# Substitutions in a nanobody against a MarR-type protein

The target was a helix-turn-helix MarR-type domain-containing protein from candidate-phylum bacteria, and the sequence used may represent just one domain. The site was mostly helical, mixing hydrophobic and charged side chains, with a few loop residues alongside.

Target sequence: MEFILQHKSDALLRDSLGVGFGQVQIMQALHRSVPLSQRTVASKLYQTEANVSRQLQLLKKKGLVSITRNRKDKRLRETALTAKGQKVFQKCEKILSAQHKELLKLLDDREVKAFDRAVSHLLKAL

Starting nanobody: DVQLVESGGGLVQPGGSLRLSCAASGRSLFLSNMGWFRQAPGKAREFVVAINRNDNTYDAVSLEGRFTISRDNAKNTVYLQINSLRPEDTAVYYCASGLLFFFFFISSDDSWLYWGQGTLVTVSS

In silico complex, binder last:
């Protein structure tokens, strides 16, 4: 289920806004009041620094993120959403929210709560 | 039954700080998306801050980093630290818990399954 949902979300986001689902996850991590290092972004998304660096360069080329070197430690790169990036991310969030609403319409409240409870029980054992 | 109970609200002076608590029962908060919302009198409920299942935090950019969420899984409790309180922060603050089976975090209130009753924060001189 998760793989199919992510694949459909990726196609929709690329068609509507020219960004992939993985790029939206990066933008979500950056949708904050404080810039993040590339290492922090990689750790939070369980991705390699190399992959995150590559995706951030693609997002920078689209004008969606800014990347600057830390003046106190030039090995550190700080990243943040640009104003354009914030607007694009908000549109991405609306698209994903509408998709979640459509999925929830397929279930009644009892089914939603039963599935959520089942996931909660399994997670306790882990 | 799942219950979220907020506490720690009250009257504070501008520039002060306050920590709100949200204790959960009937459901583990482990790996849950948790969020704080607020509703000022006569206004729509608005997103404040969230913590996702991986402990990544997201805050409303307009709140300028004054709001920090944290989680204590051992106590099954989520906290909201509010610093540099302003009169416009006067609101009822709500804790919410998201659906465990949606892996992408969304700040929309349509994605939040369980809600607390709220705790009032009043900021006045």
């Amino acid at each position: 289920m998760e793989f199919i949902l992510q694949h459909k979300s990726d196609a929709l986001l690329r068609d509507s806004l020219g960004v992939g689902f993985g790029q939206v996850q990066i933008m979500q991590a950056l949708h904050r009041s404080v810039p993040l290092s590339q290492r922090t972004v990689a750790s939070k998304l369980y991705q390699t620094e190399a992959n995150v660096s590559r995706q951030l360069q693609l997002l920078k080329k689209k004008g969606l993120v800014s990347i600057t070197r830390n003046r106190k430690d030039k090995r550190l790169r700080e990243t943040a959403l640009t104003a354009k990036g914030q607007k694009v991310f908000q549109k991405c969030e609306k698209i994903l929210s509408a998709q979640h609403k459509e999925l929830l319409k397929l279930l009644d409240d009892r089914e939603v709560k039963a599935f959520d409870r089942a996931v909660s029980h399994l997670l306790k054992a882990l | 039954d799942v219950q979220l109970v907020e506490s720690g609200g009250g009257l504070v002076q501008p520039g002060g700080s306050l920590r709100l608590s949200c204790a959960a029962s009937g459901r583990s908060l482990f790996l849950s998306n948790m969020g704080w919302f607020r509703q000022a009198p006569g206004k729509a409920r608005e997103f404040v801050v969230a913590i996702n299942r991986n402990d990544n935090t997201y805050d409303a950019v307009s709140l300028e980093g004054r709001f920090t969420i944290s989680r204590d899984n051992a106590k099954n409790t989520v906290y909201l630290q509010i610093n540099s309180l302003r009169p416009e922060d006067t609101a009822v603050y709500y804790c919410a818990s998201g659906l465990l089976f949606f892996f992408f975090f969304i700040s929309s209130d349509d994605s939040w399954l369980y809600w607390g009753q709220g705790t009032l924060v009043t900021v006045s001189s």

Numbering runs sequentially along each chain and follows no antibody scheme. Initially, the nanobody's hydrophobic CDR3 lay against the target helices, while CDR2 reached target Gln28, Arg32, Ser33 and Lys44. All structures and outcomes here were computed, and none was verified experimentally. Each candidate carried substitutions in the nanobody and was compared with the working design, the best one up to that point.

1. S108Q and L113Y, both in CDR3, came out ahead in the prediction and were kept. Leu113 had rested against target Lys113 and Asp116, whereas the tyrosine lay against target Val112 and Lys113 and hydrogen-bonded to Asp109. Position 108 only grazed the target before and after, so the tyrosine seemed the likelier contributor, though it was not tested alone.

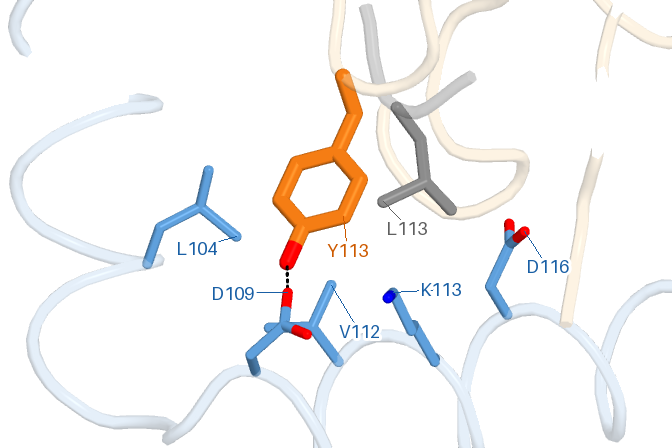
L113Y near target Asp109, Val112 and Lys113, with the old side chain gray, the new one orange and target residues blue. In every panel, a dashed line is a polar contact in that particular model; a bond that most other predictions lack is treated as absent in the text.

2. S28Q in CDR1 left predicted binding about the same and was not adopted. The serine had sat against target Lys124, which the glutamine scarcely reached, suggesting that this packing was worth little.

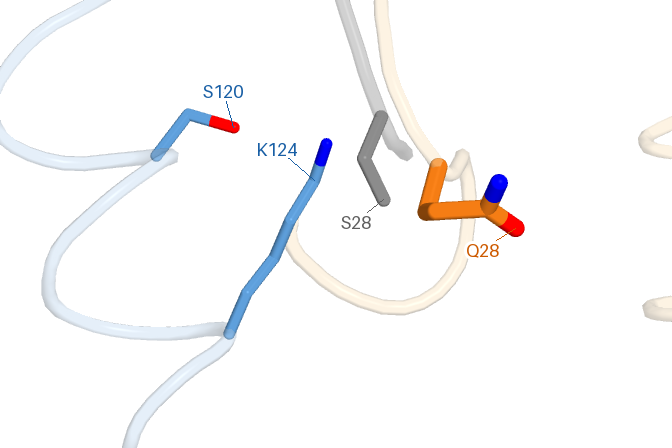
S28Q beside target Ser120 and Lys124.

3. With N56W and Y58D in CDR2, the candidate was predicted to bind more weakly. Tryptophan contacted target Ala29 and Lys44 but gave up the asparagine's hydrogen bond to the Lys44 backbone. Aspartate traded the tyrosine's packing against target Gln28 for a hydrogen bond to His31. The new contacts apparently did not repay the losses, and the working design stood.

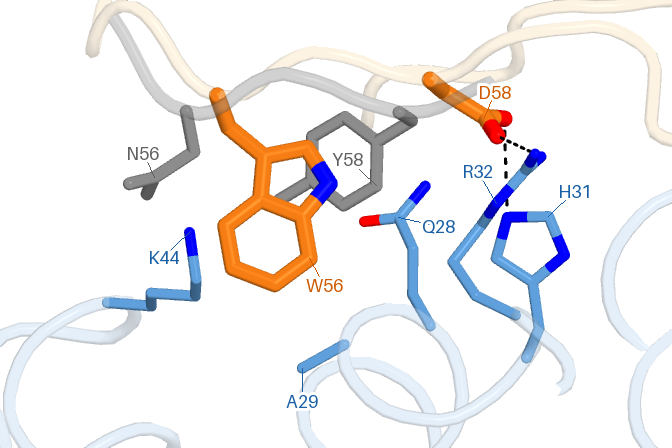
N56W and Y58D among target Gln28, Ala29, His31 and Lys44.

4. G26D in CDR1 and F101D in CDR3 were predicted to destabilize the complex and were dropped. Asp26 gained a salt bridge to target Arg117, but Asp101 lost the ring's contacts with target Met1, Leu104, Phe115 and Asp116. The nanobody shifted, and its Arg27 parted from target Asp116. A carboxylate was probably ill suited to a hydrophobic patch bordered by another acid.

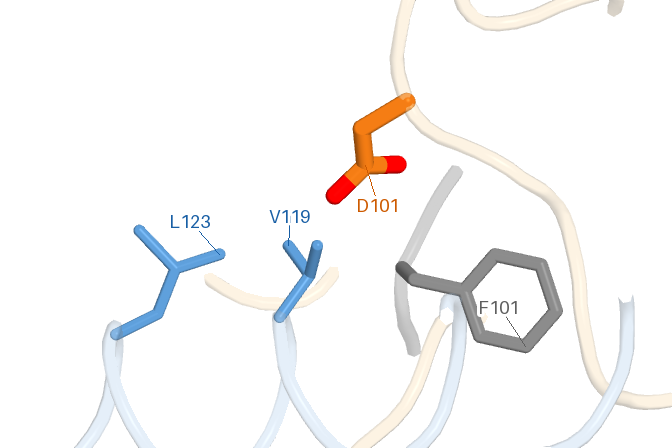
F101D near target Val119 and Leu123, with the old binder laid onto the new pose.

5. S107T in CDR3 was predicted to bind more tightly and joined the working design. Threonine preserved the serine's hydrogen bonds to target Glu93 and added packing against His31, Phe89 and Glu93. Its extra methyl group plausibly filled space without displacing the hydroxyl. Nanobody Phe47 also met target His31, and nanobody Thr57 hydrogen-bonded to target Arg32, although some contacts elsewhere lapsed.

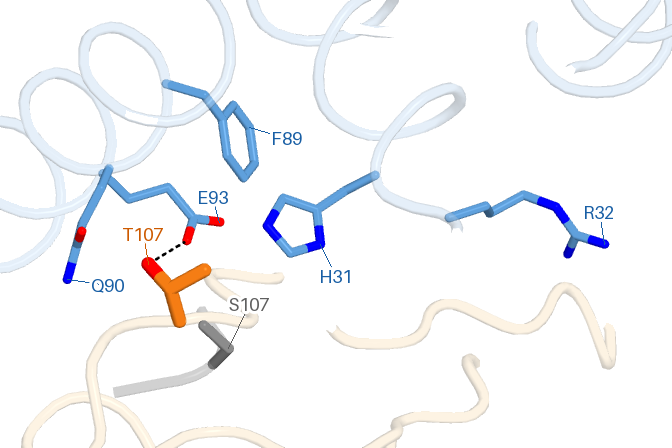
S107T with target His31, Phe89 and Glu93.

6. The CDR3 pair F101V and F103A came out behind in the prediction and was discarded. Phe101 had covered target Leu104, Val112, Phe115 and Asp116, while valine reached only Met1 and Phe115. Phe103 had spanned target Glu2, Leu5, Gln6 and His100, while alanine merely brushed Glu2. The smaller side chains presumably buried too little surface.

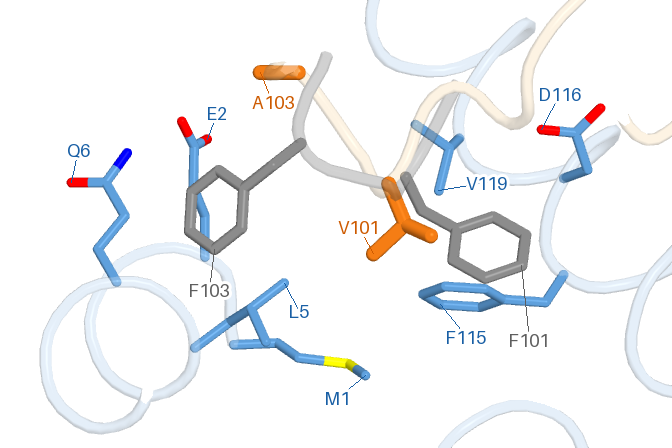
F101V and F103A with target Met1, Glu2, Leu5 and Phe115.

7. R27Q in CDR1 with L99V in CDR3 was expected to hurt binding, and neither was retained. Glutamine lost the arginine's salt bridge to target Asp116 and its contact with Ser120. Valine, shorter than leucine, largely withdrew from target Leu104, Val112 and Asp116. This candidate alone could not show which loss mattered.

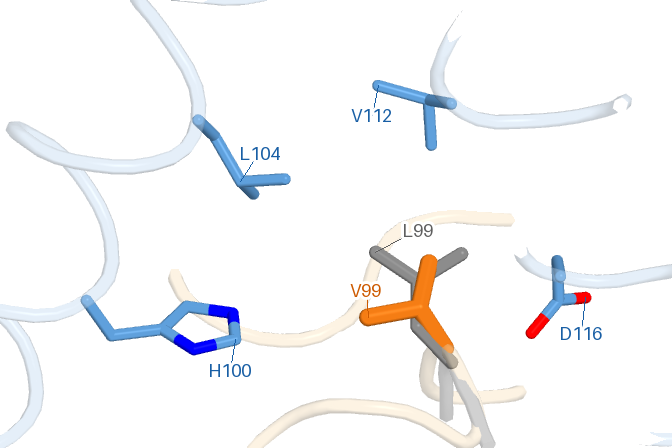
L99V facing target Leu104, Val112 and Asp116.

8. N56G in CDR2 and the CDR3 reversion T107S gave weaker predicted binding, leaving the working design unchanged. Glycine had no side chain to lay against target Lys44. Serine still hydrogen-bonded to target Glu93 but lost the packing against His31, Phe89 and Glu93, consistent with the methyl group's apparent value in candidate 5.

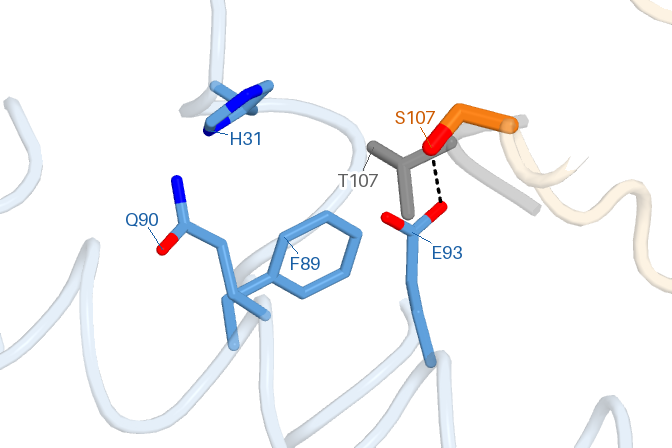
T107S beside target His31, Phe89 and Glu93.

9. Combining D59N in CDR2 with I106L in CDR3 was predicted to destabilize the complex, so both were set aside. Asp59 had gripped the target loop from His31 to Ser33 through hydrogen bonds and packing, whereas asparagine made no lasting contact. Nanobody Thr57 also released target Arg32. Leucine preserved the isoleucine's contacts and added target Gln28, making the loosened loop the more plausible cause.

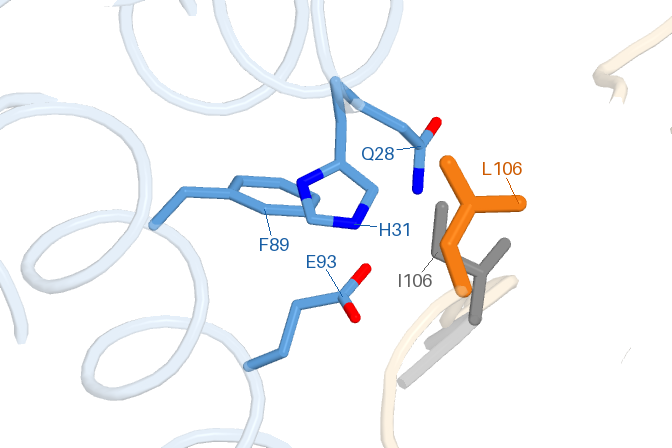
I106L among target Gln28, His31, Phe89 and Glu93.

10. Y58W in CDR2 and Y114K in CDR3 fell behind in the prediction and were not kept. Tryptophan exchanged packing against target Gln28 for a hydrogen bond to its backbone and contact with His31. Lysine lost the tyrosine's hydrogen bond to target Asp116 and brought a positive charge near target Lys113, so repulsion may have contributed.

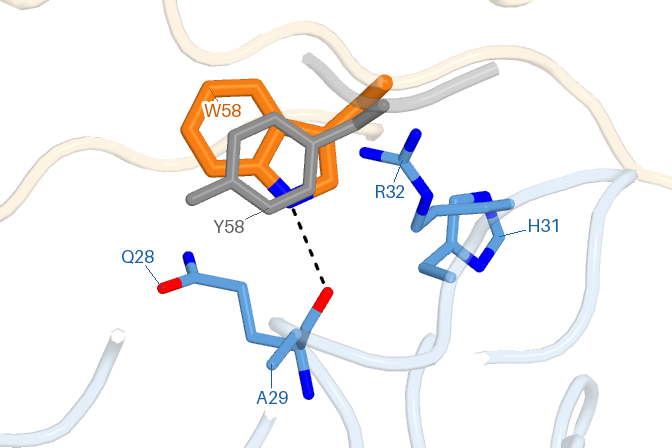
Y58W near target Gln28 and His31.

11. Y114S in CDR3 was predicted to bind far more weakly and was rejected. The tyrosine had hydrogen-bonded to target Asp116, but with serine the nanobody could not be placed reliably, leaving no contacts to explain so large a drop. The ring may also have supported the conformation of CDR3.

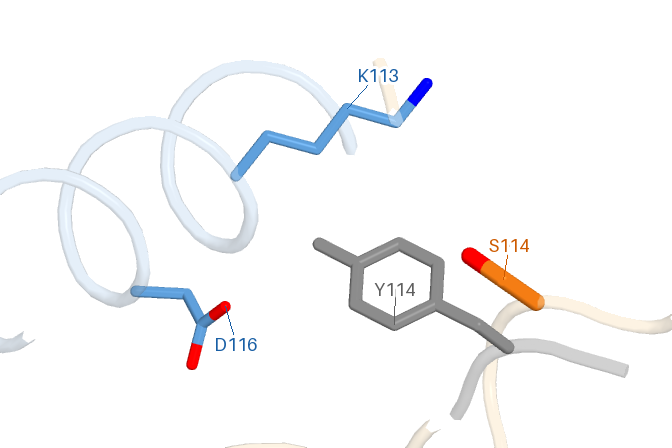
Y114S with target Lys113 and Asp116.

12. D59N in CDR2, now paired with F105Y in CDR3, was expected to hurt and was not carried forward. Tyrosine retained the ring's contacts with target Leu96, Ser97 and His100 and added Glu93. Asparagine stayed on the target loop but no longer bonded to the Ser33 backbone, and nanobody Thr57 lost a hydrogen bond to target Arg32. Both D59N candidates suggested that this loop preferred a carboxylate, a strong hydrogen-bond acceptor, though neither isolated the substitution.

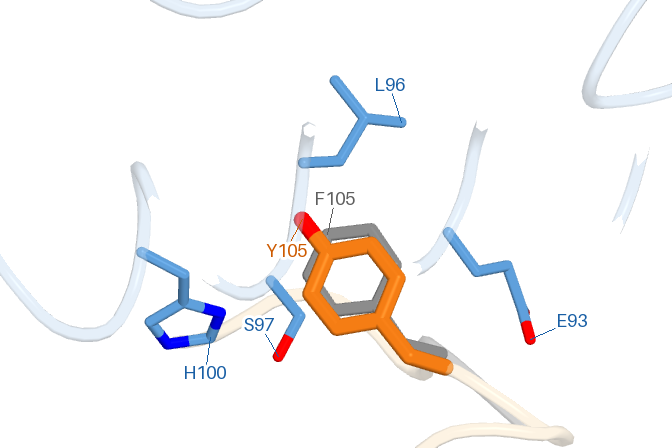
F105Y against target Glu93, Leu96, Ser97 and His100.

13. R27S in CDR1 made little difference to the prediction, and the working design kept its arginine. Serine abandoned both the salt bridge to target Asp116 and the contact with Ser120. That bridge therefore looked dispensable, which pointed toward L99V as the likelier liability in candidate 7.

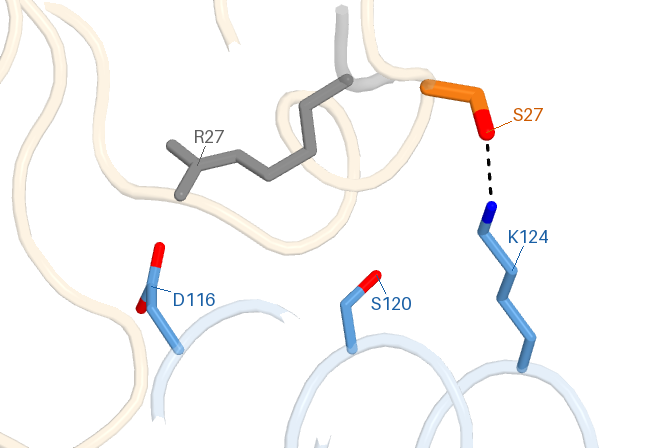
R27S near target Asp116 and Ser120.

14. S28D in CDR1 and Y113R in CDR3 were predicted to stabilize the complex and entered the working design. Ser28 by then had no persistent contact, whereas aspartate formed a salt bridge with target Lys124. Arginine replaced the tyrosine's hydrogen bond to target Asp109 with a salt bridge and stayed against Val112. Each new charge complemented a neighbor on the target, but their contributions could not be separated.

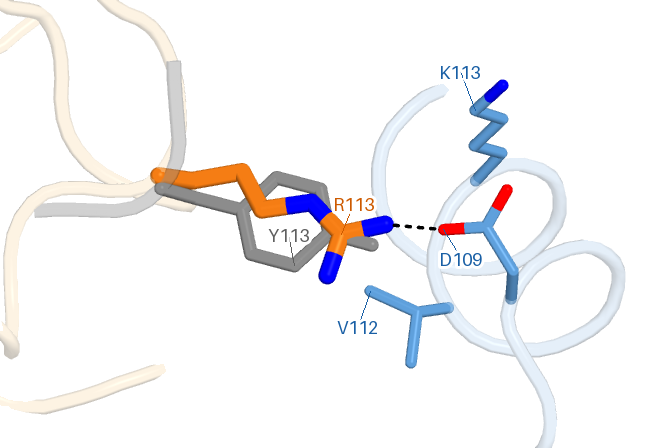
Y113R with target Asp109, Val112 and Lys113.

15. F101N and F104S in CDR3 came out far behind in the prediction and were discarded. Asparagine lost the ring's packing against target Leu104, Val112, Phe115 and Asp116, and nanobody Leu99 and Phe102 both left target Leu104. Ser104 maintained the backbone hydrogen bond to target Gln28. The polar pair seemed to unravel the hydrophobic cluster, with the visible damage centered on position 101.

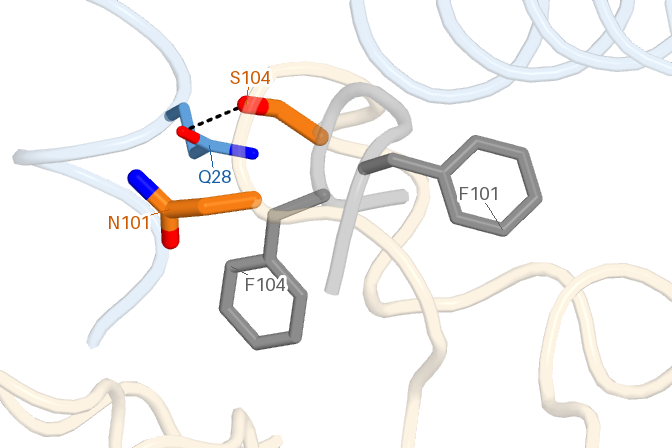
F101N and F104S with target Gln28, the old binder superposed on the new pose.

16. The candidate with N56E in CDR2 and F101L in CDR3 was predicted to bind more weakly and was passed over. Despite its opposite charge, glutamate formed no salt bridge with target Lys44, and the asparagine's hydrogen bond was lost. Leucine retained only target Phe115 among the ring's partners, and nanobody Tyr114 lost its bond to target Asp116. Hydrophobicity without the ring's reach may have been insufficient.

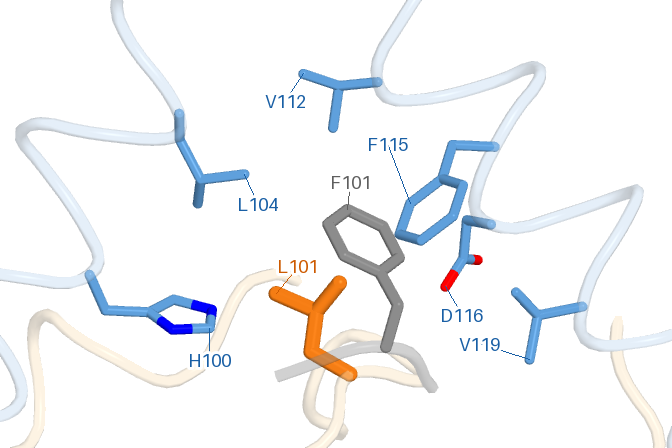
F101L among target Leu104, Val112, Phe115 and Asp116.

The best design overall was candidate 14, which differed from the start by S28D, S107T, S108Q and L113R. It came out far ahead of the starting nanobody in the prediction, with a confidently modelled interface.

Final nanobody: DVQLVESGGGLVQPGGSLRLSCAASGRDLFLSNMGWFRQAPGKAREFVVAINRNDNTYDAVSLEGRFTISRDNAKNTVYLQINSLRPEDTAVYYCASGLLFFFFFITQDDSWRYWGQGTLVTVSS

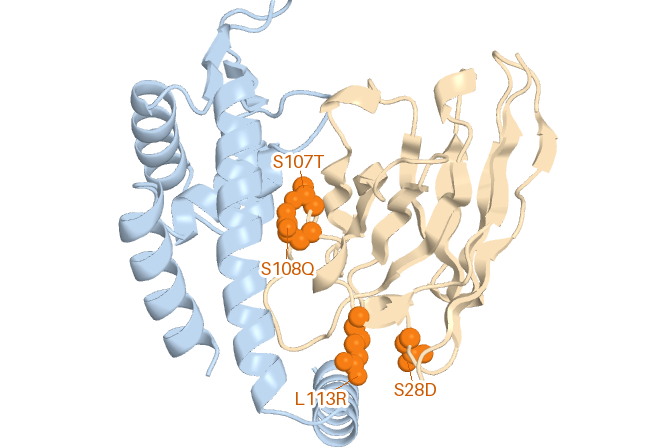
The final complex, with the target pale blue, the binder pale orange and side chains that differ from the start as orange spheres.

For this target, the predictions favored a bulky hydrophobic CDR3, with Leu99 and especially Phe101 covering the patch around target Leu104 and Val112, and Phe103 reaching the target's N-terminal helix. They preferred threonine at nanobody position 107, where it both packed and hydrogen-bonded, and tyrosine at 114; these were the preferences backed by single substitutions. In CDR2 they favored keeping Asn56, Tyr58 and Asp59, the last holding the target's His31 to Ser33 loop. They also favored an acid at nanobody position 28 together with arginine at 113, facing target Lys124 and Asp109, although a salt bridge was no guarantee of benefit. They argued against serine or lysine at nanobody position 114 and, on the evidence of paired substitutions, against shrinking the hydrophobic CDR3 side chains, making them polar, or neutralizing Asp59.